# A minibinder against Plectus sambesii homologous-pairing protein 2 homolog

An arginine stood in the middle of the site, one helical turn from a tryptophan, offering both a charged tip and a long stem to pack against. It belonged to the homologous-pairing protein 2 homolog of Plectus sambesii, the target of a 93-residue, three-helix minibinder. All structures and binding outcomes here were computed predictions, not experimental measurements.

Target sequence: MSKVAVEEKGSKVIVEYMIQQNRPYSATDVYTNLHQEFGKTLVVKCLDSGVQSGQLKEKVIGKQKIYFANQDNFPKADEEALRNLDRLVVEQAEQLKAEQAELKNIDYHLKTLTSAQTTAQLKAKVTQLENEISELEARLNALKGTTKQVTPGDKKKAIESRDVCVSEWRKRKRMANEMINGILENCPKKKKDLLEEMGVETDEDHQVVIPN

Starting binder: GISPAEYVERMAKIFARALERIVSESPGASPEVRRIVRRIASKVEKRVEVLLKYVPADDPDPPKAADLLVALVQMPLDRLEVLEAEKELRRFS

Predicted complex (target, then binder):
């Protein structure tokens, strides 16, 4: 590994450590806390580079220089931003309620127009669609950027949440591929051309593999 | 009544509007999330157009077409959530 590659790896590790800990440390503290994996001269060099890049700040207290994560780079909720997000959440919920009411009204009219008929499969499919819309709303609401507080002992919950997401990703990829292949049986296009027409970006386009 | 194609088009409009509203004037969401959601929203109506073009109107199952649209919206979100979860796990090391 070249000197440049070692310095880039060390800089990434050291700066990420400082951001993750979000505490003031001397260069000696960082050197010791990282179990001397990087030489102290390299630690100082990487910390100073982080200051120059704006990722870290430095301050001299007495005769000692300390480093800490640049607090301006942290996502920060202000009162107006939070109020606006809360308002948007309410507006989206009301819009979804209105659309769900429209779907329910449509189902009611289907029942009254076909009261003598027995298409339970269609009714079941309408209900399934309503559930999937509800699920999508919940996911969209979760993407509003809630602040996460990490406590000791949250590691198990993070692993479980990650495993659920991996499982759902794999399931949905399999399902989507099956449905697309089904469409291709009735369509004179190659799979790649259909996906491009739909604007679908695959995991492979992003050079991502579903992890284990 | 309402045809299966009309159900899919209405659902696409609901999805597109909800996604756009989440991104519009949404200063709390990260720039990466906003960019992903906007990209998804911009493609939902096109995906419906393609599905209606290549799936026979007299044979389509609206839950099947809707299932595909939902899956295609949710997969980028799954990927993002996994990446964020793995980033969080690095904070314990």
């Amino acid at each position: 590994m070249s000197k440049v590659a070692v310095e880039e790896k060390g800089s990434k590790v050291i700066v990420e450590y400082m951001i993750q800990q979000n505490r003031p440390y001397s260069a000696t503290d960082v050197y010791t806390n990282l179990h001397q994996e990087f030489g102290k001269t390299l630690v100082v060099k990487c910390l100073d580079s982080g200051v120059q890049s704006g990722q870290l700040k430095e301050k001299v207290i007495g005769k000692q220089k300390i480093y800490f994560a640049n607090q301006d780079n942290f996502p920060k909720a202000d009162e107006e931003a939070l109020r606006n997000l809360d308002r948007l959440v309410v507006e989206q919920a009301e819009q979804l309620k209105a659309e769900q009411a429209e779907l329910k009204n449509i189902d009611y009219h289907l029942k009254t127009l076909t009261s003598a008929q027995t298409t339970a499969q269609l009714k079941a499919k309408v209900t399934q669609l309503e559930n999937e819309i509800s699920e999508l709303e919940a996911r969209l609401n979760a993407l509003k950027g809630t602040t996460k507080q990490v406590t000791p002992g949250d590691k198990k919950k993070a692993i479980e949440s990650r495993d659920v997401c991996v499982s759902e990703w794999r399931k949905r990829k399999r399902m989507a591929n099956e449905m697309i292949n089904g469409i291709l049986e009735n369509c004179p296009k190659k799979k790649k051309d259909l996906l491009e027409e739909m604007g679908v970006e695959t995991d492979e386009d992003h050079q991502v593999v579903i992890p284990n | 009544g309402i045809s299966p194609a009309e159900y899919v088009e209405r659902m696409a409009k609901i999805f597109a509007r909800a996604l756009e509203r989440i991104v519009s004037e949404s200063p709390g969401a990260s720039p990466e999330v906003r960019r992903i959601v906007r990209r998804i929203a911009s493609k939902v109506e096109k995906r419906v157009e393609v599905l209606l073009k290549y799936v026979p109107a007299d044979d389509p199952d609206p839950p099947k077409a809707a299932d595909l649209l939902v899956a295609l919206v949710q997969m980028p979100l799954d990927r993002l959530e996994v990446l964020e979860a793995e980033k969080e796990l690095r904070r314990f090391s």

The binder's third helix ran past that arginine, target Arg172. Its first helix met target Leu129, Ile133, Leu136 and Leu140, and its second lay along target Glu197 to Glu201. Each step was compared with the parent, the best design up to that point.

## Step 1: Asp78Asn + Glu81Lys

Asp78Asn + Glu81Lys was expected to be a far weaker binder. In the parent, Asp78 formed salt bridges with target Arg139 and Arg172, and Glu81 also paired with Arg139. Removing both acids and adding a lysine probably suited this basic patch poorly, but the variant could not be placed reliably enough to read its contacts.

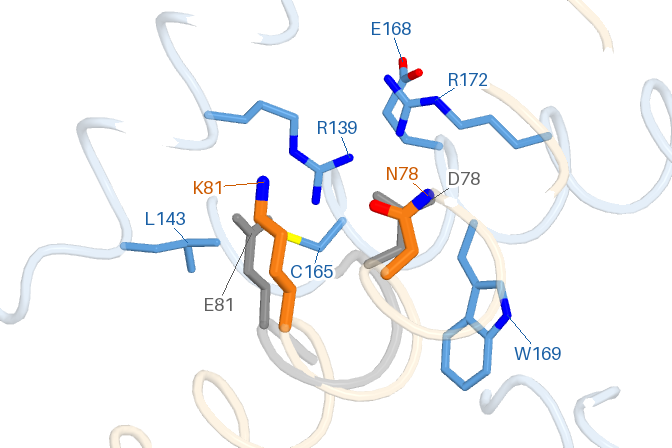
Asp78Asn + Glu81Lys laid onto the parent's pose, with old side chains gray, new ones orange, and target residues including Arg139 and Arg172 blue. These views use one predicted model apiece and draw its polar contacts as dashes; the text goes by what most predictions agree on, which may be fewer bonds.

## Step 2: Lys46Arg + Arg47Tyr

Lys46Arg + Arg47Tyr came out about level in the prediction and was not kept. On helix 2, Arg46 gained a hydrogen bond to the backbone of target Glu197. Tyr47 gave up the arginine's bonds to the backbone of target Met198 and Gly199, and lay against Met198 and Val200. Gains and losses may have cancelled.

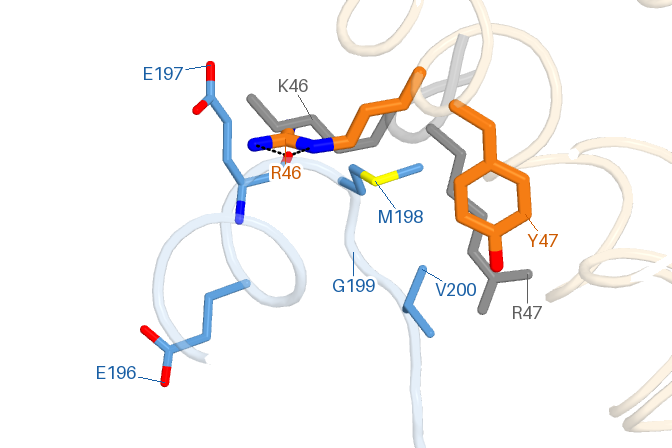
Lys46Arg + Arg47Tyr beside target Glu197, Met198, Gly199 and Val200.

## Step 3: Gly28Ala + Arg47Tyr

The calculation favored Gly28Ala + Arg47Tyr, which became the parent. Tyr47 again covered target Met198 and Val200, suitably nonpolar partners for a ring, while loop residue Ala28 only grazed target Glu137. The binder also moved, its Met11 leaving target Leu129 for Leu122 and its Tyr7 reaching target Ser115. Alanine may have stiffened the loop, but neither replacement was tested alone.

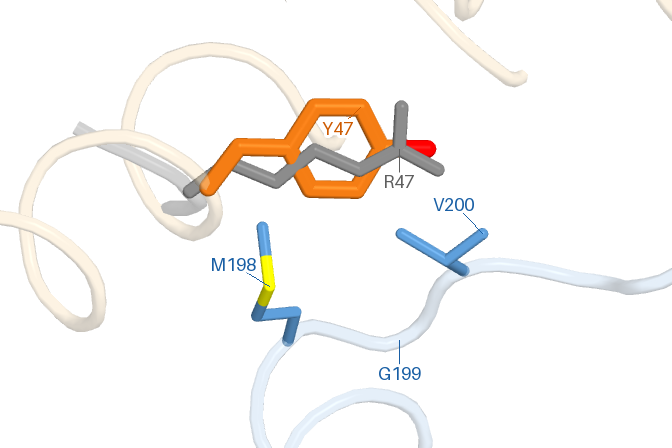
Arg47Tyr near target Met198, Gly199 and Val200, with the old binder laid onto the new pose.

## Step 4: Ala29Leu + Met75Ile

Ala29Leu + Met75Ile left predicted affinity about unchanged, so the parent stayed. Binder position 29 traded a backbone hydrogen bond with target Glu137 for packing against Leu140. Ile75 still touched target Arg172 but lost Lys173. The pose shifted, apparently exchanging one set of contacts for a comparable one.

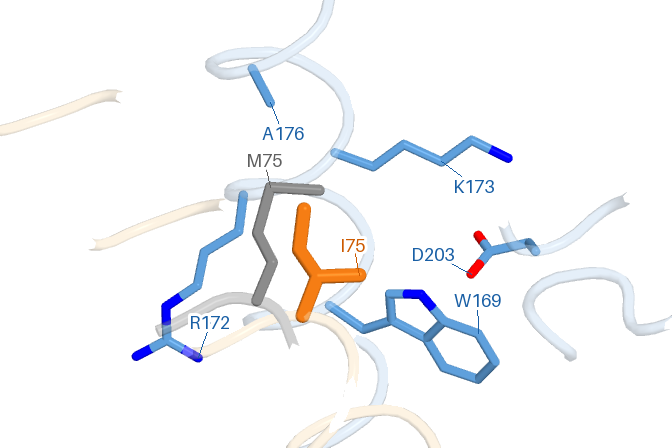
Met75Ile among target Trp169, Arg172, Lys173 and Ala176.

## Step 5: Lys46Arg + Gln74Gly

Lys46Arg + Gln74Gly came out behind in the prediction. Arg46 again bonded to the backbone of target Glu197, but glycine lost Gln74's hydrogen bonds to target Glu132 and Arg172, and helix 1 changed partners. The missing bonds or glycine's poor helix propensity could have contributed, though the contacts did not settle the cause.

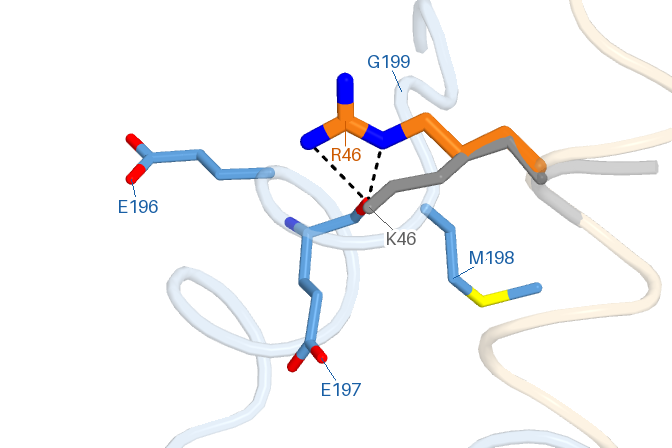
Lys46Arg near target Glu197 and Met198, with the old binder laid onto the new pose.

## Step 6: Lys64Pro + Leu80Thr

Lys64Pro + Leu80Thr was expected to reduce affinity. Pro64 sat more firmly against target Met179 than lysine had, while Thr80 lost the leucine's faint contact with target Leu140. The binder shifted as well. Both new residues can disturb a helix, which may have outweighed the added packing.

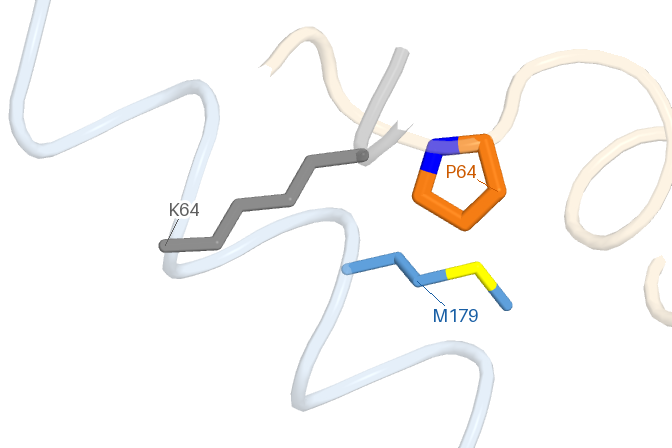
Lys64Pro next to target Met179.

## Step 7: Asp78Asn + Ala85Ile

Asp78Asn + Ala85Ile was expected to be a stronger binder and was carried forward. Asn78 held target Arg172 through a hydrogen bond in place of a salt bridge, and rested against Glu168 and Trp169. Where Ala85 had reached only target Arg162, isoleucine also covered Ala158 and Ser161. That broader packing plausibly helped, although it was not isolated. Asparagine was evidently acceptable here, which cast suspicion on Glu81Lys in step 1.

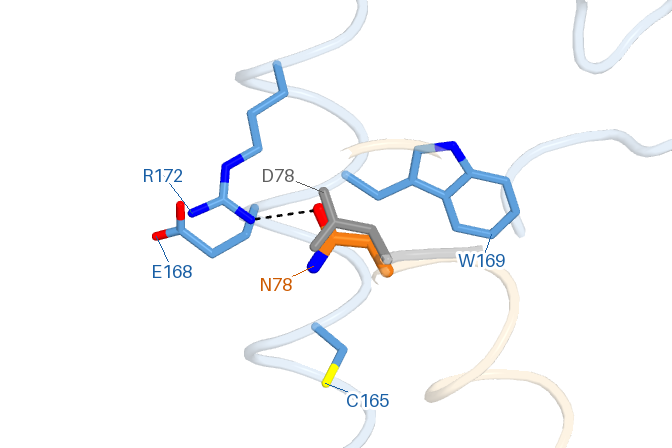
Asp78Asn among target Cys165, Glu168, Trp169 and Arg172.

## Step 8: Asp61Asn + Lys64Pro

The calculation strongly disfavored Asp61Asn + Lys64Pro. Loop position 61 made no lasting contact with the target in either form. Pro64 again met target Met179, but the pose moved and binder Ala66 lost target Lys125. Two setbacks sharing this proline suggested that it distorted the early part of helix 3.

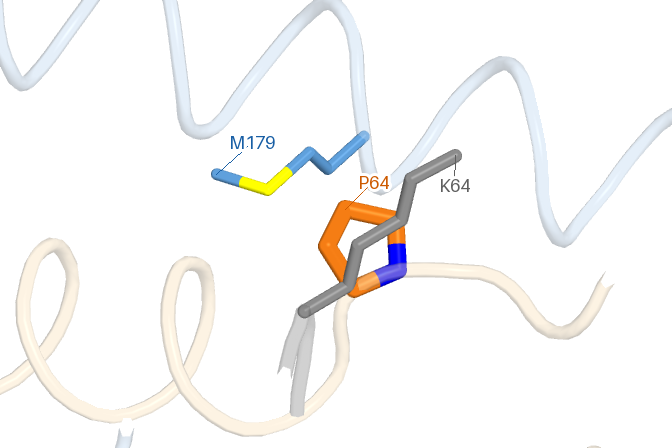
Lys64Pro alongside target Met179.

## Step 9: Met75Val + Glu81Lys

Met75Val + Glu81Lys was expected to be a weaker binder. Val75 retained contact with target Arg172 and Lys173. Lys81 still lay against target Leu136 and Cys165, but the salt bridge to Arg139 was gone, as was binder Asn78's hydrogen bond to Arg172. As in step 1, reversing a charge beside an arginine seemed the likelier cause.

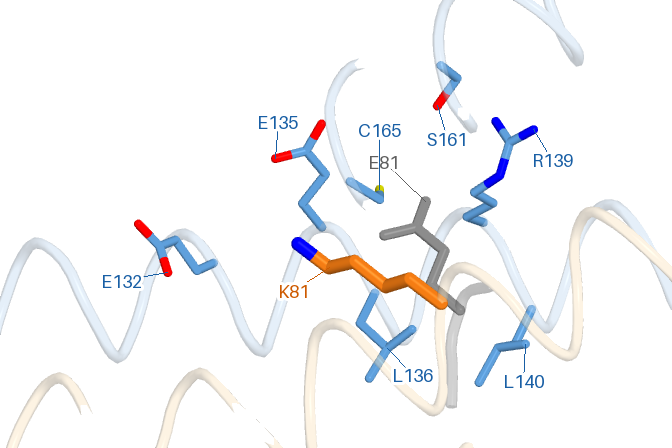
Glu81Lys near target Leu136, Arg139 and Cys165.

## Step 10: Glu84Asp + Phe92Asn

Glu84Asp + Phe92Asn fell far behind in the prediction. The shorter acid at binder position 84 touched target Leu143 instead of Leu140. Phe92 had rested on target Val150 and Lys155, whereas asparagine met Gln149 and Val150, and the pose changed. A small amide was probably a poor substitute for the ring's nonpolar surface.

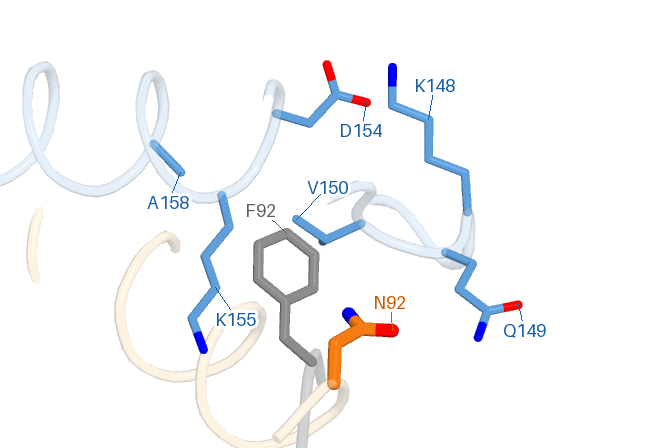
Phe92Asn near target Gln149, Val150 and Lys155.

## Step 11: Lys46Arg + Phe92Asn

Lys46Arg + Phe92Asn was expected to reduce affinity sharply. Arg46 bonded to the backbone of target Glu196 and Glu197, but Asn92 kept only target Val150, and contacts along helices 1 and 3 slipped away. Together with step 10, this pointed toward the loss of phenylalanine without proving it responsible.

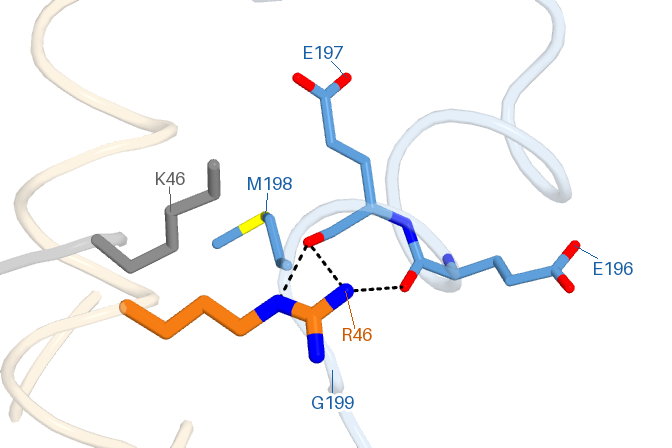
Lys46Arg beside target Glu196, Glu197 and Met198.

## Step 12: Ala71Leu + Gln74Gly

Ala71Leu + Gln74Gly was heavily disfavored by the calculation. Leu71 pressed against target Arg172, Met175 and Ala176, a surface alanine had hardly reached, while Gly74 lost the hydrogen bonds to target Glu132 and Arg172. Helix 1 changed register. The extra bulk may have levered the binder out of position.

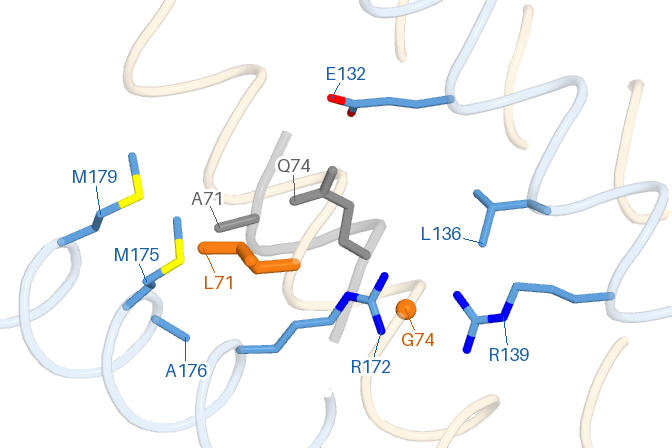
Ala71Leu + Gln74Gly near target Glu132, Arg172, Met175 and Ala176.

## Step 13: Lys46Arg + Gln74Gly

On this parent, Lys46Arg + Gln74Gly made little predicted difference and was not adopted. The local trade resembled step 5, but Arg46 also bonded to target Glu196, the pose held, and binder Asp67, Ala71 and Met75 gained packing. Those contacts may have compensated for the missing glutamine, so the cost of this pair depended on the surrounding design.

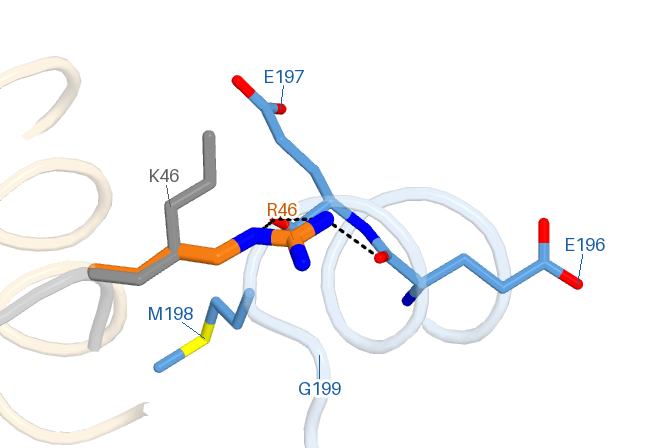
Lys46Arg along target Glu196 to Gly199.

## Step 14: Ala18Glu + Ile22Arg

Ala18Glu + Ile22Arg came out behind the parent in the prediction. Glu18 stayed on target Val126, putting a charge against a nonpolar side chain. Arg22 gained a salt bridge to target Glu130 and a hydrogen bond to Thr127, but lost isoleucine's contact with Ile133. The new polar bonds apparently did not repay the poorer hydrophobic match.

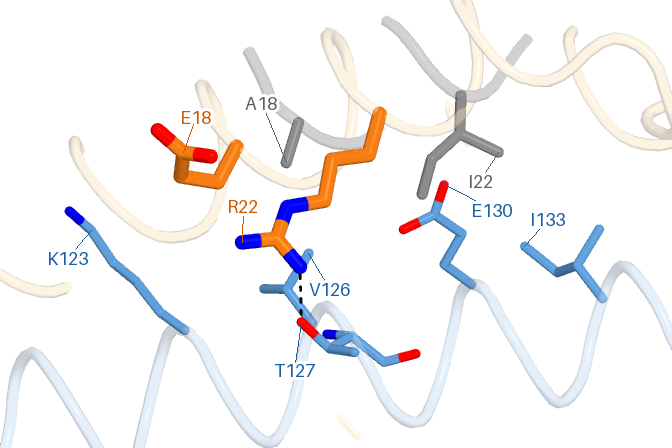
Ala18Glu + Ile22Arg facing target Val126, Thr127, Glu130 and Ile133.

## Step 15: Ala18Tyr + Leu89Phe

Ala18Tyr + Leu89Phe was expected to be a much weaker binder. Phe89 touched the same target residues as leucine, Ala158 and Ile159. Tyr18 met target Ile133 instead of Val126, and binder Tyr7 and Ile14 lost their contacts with target Ser115 and Leu122. With step 14, this suggested limited room at position 18, though Phe89 could also have fitted badly.

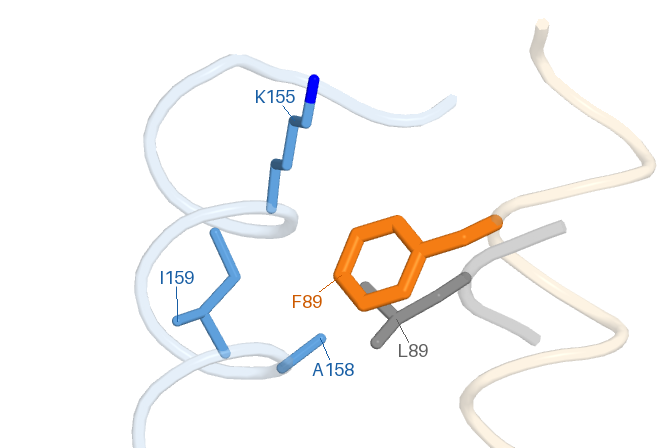
Leu89Phe beside target Lys155, Ala158 and Ile159.

## Step 16: Tyr7Val + Lys53Thr

Tyr7Val + Lys53Thr roughly tied with the parent in the calculation and was not retained. Val7 kept target Ser115 and added Thr118, while Thr53 lost the salt bridge to target Glu197. Either that bridge mattered little or the new packing offset it.

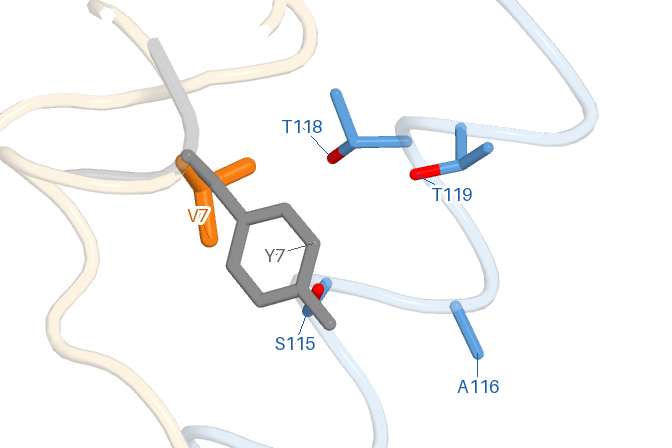
Tyr7Val near target Ser115 and Thr118.

## The final design

The best design came from step 7 and carried Gly28Ala + Arg47Tyr + Asp78Asn + Ala85Ile. It came out far ahead of the start in the prediction, with a confidently modelled interface.

Final binder: GISPAEYVERMAKIFARALERIVSESPAASPEVRRIVRRIASKVEKYVEVLLKYVPADDPDPPKAADLLVALVQMPLNRLEVLEIEKELRRFS

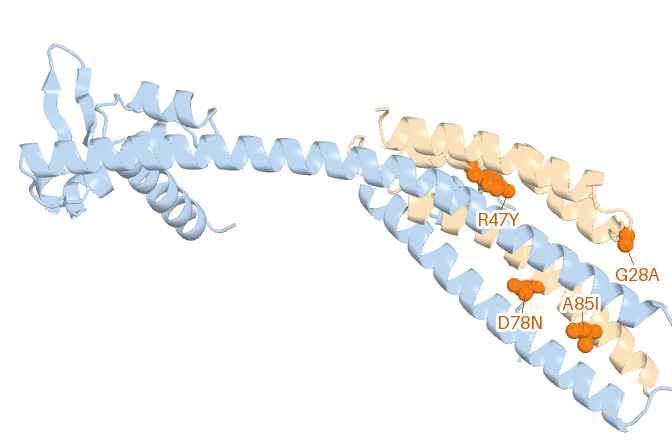
The final complex, with the target pale blue, the binder pale orange and the side chains that differ from the start as orange spheres.

## What this target wants from a binder

The predictions favored a long third helix with polar partners for the target's arginines: an acid at binder position 81 for Arg139, and a hydrogen-bond acceptor, not necessarily charged, at 78 for Arg172. Farther along, they favored nonpolar side chains, with Ile85 and Leu89 around target Ala158 and Phe92 on target Val150 and Lys155. Binder Leu68, Arg79, Val82 and Glu86 also lined this interface but were never varied.

On the other helices, the preferred design placed Tyr47 over target Met198 and Val200, a small Ala18 against target Val126, and a hydrophobic Ile22 against target Ile133.

Because replacements came in pairs, the warnings for single positions remained inferences. The calculations argued against lysine at 81, asparagine at 92, proline at 64, charge or bulk at 18, and leucine at 71 combined with glycine at 74. They generally did not reward a new local contact when packing elsewhere was sacrificed.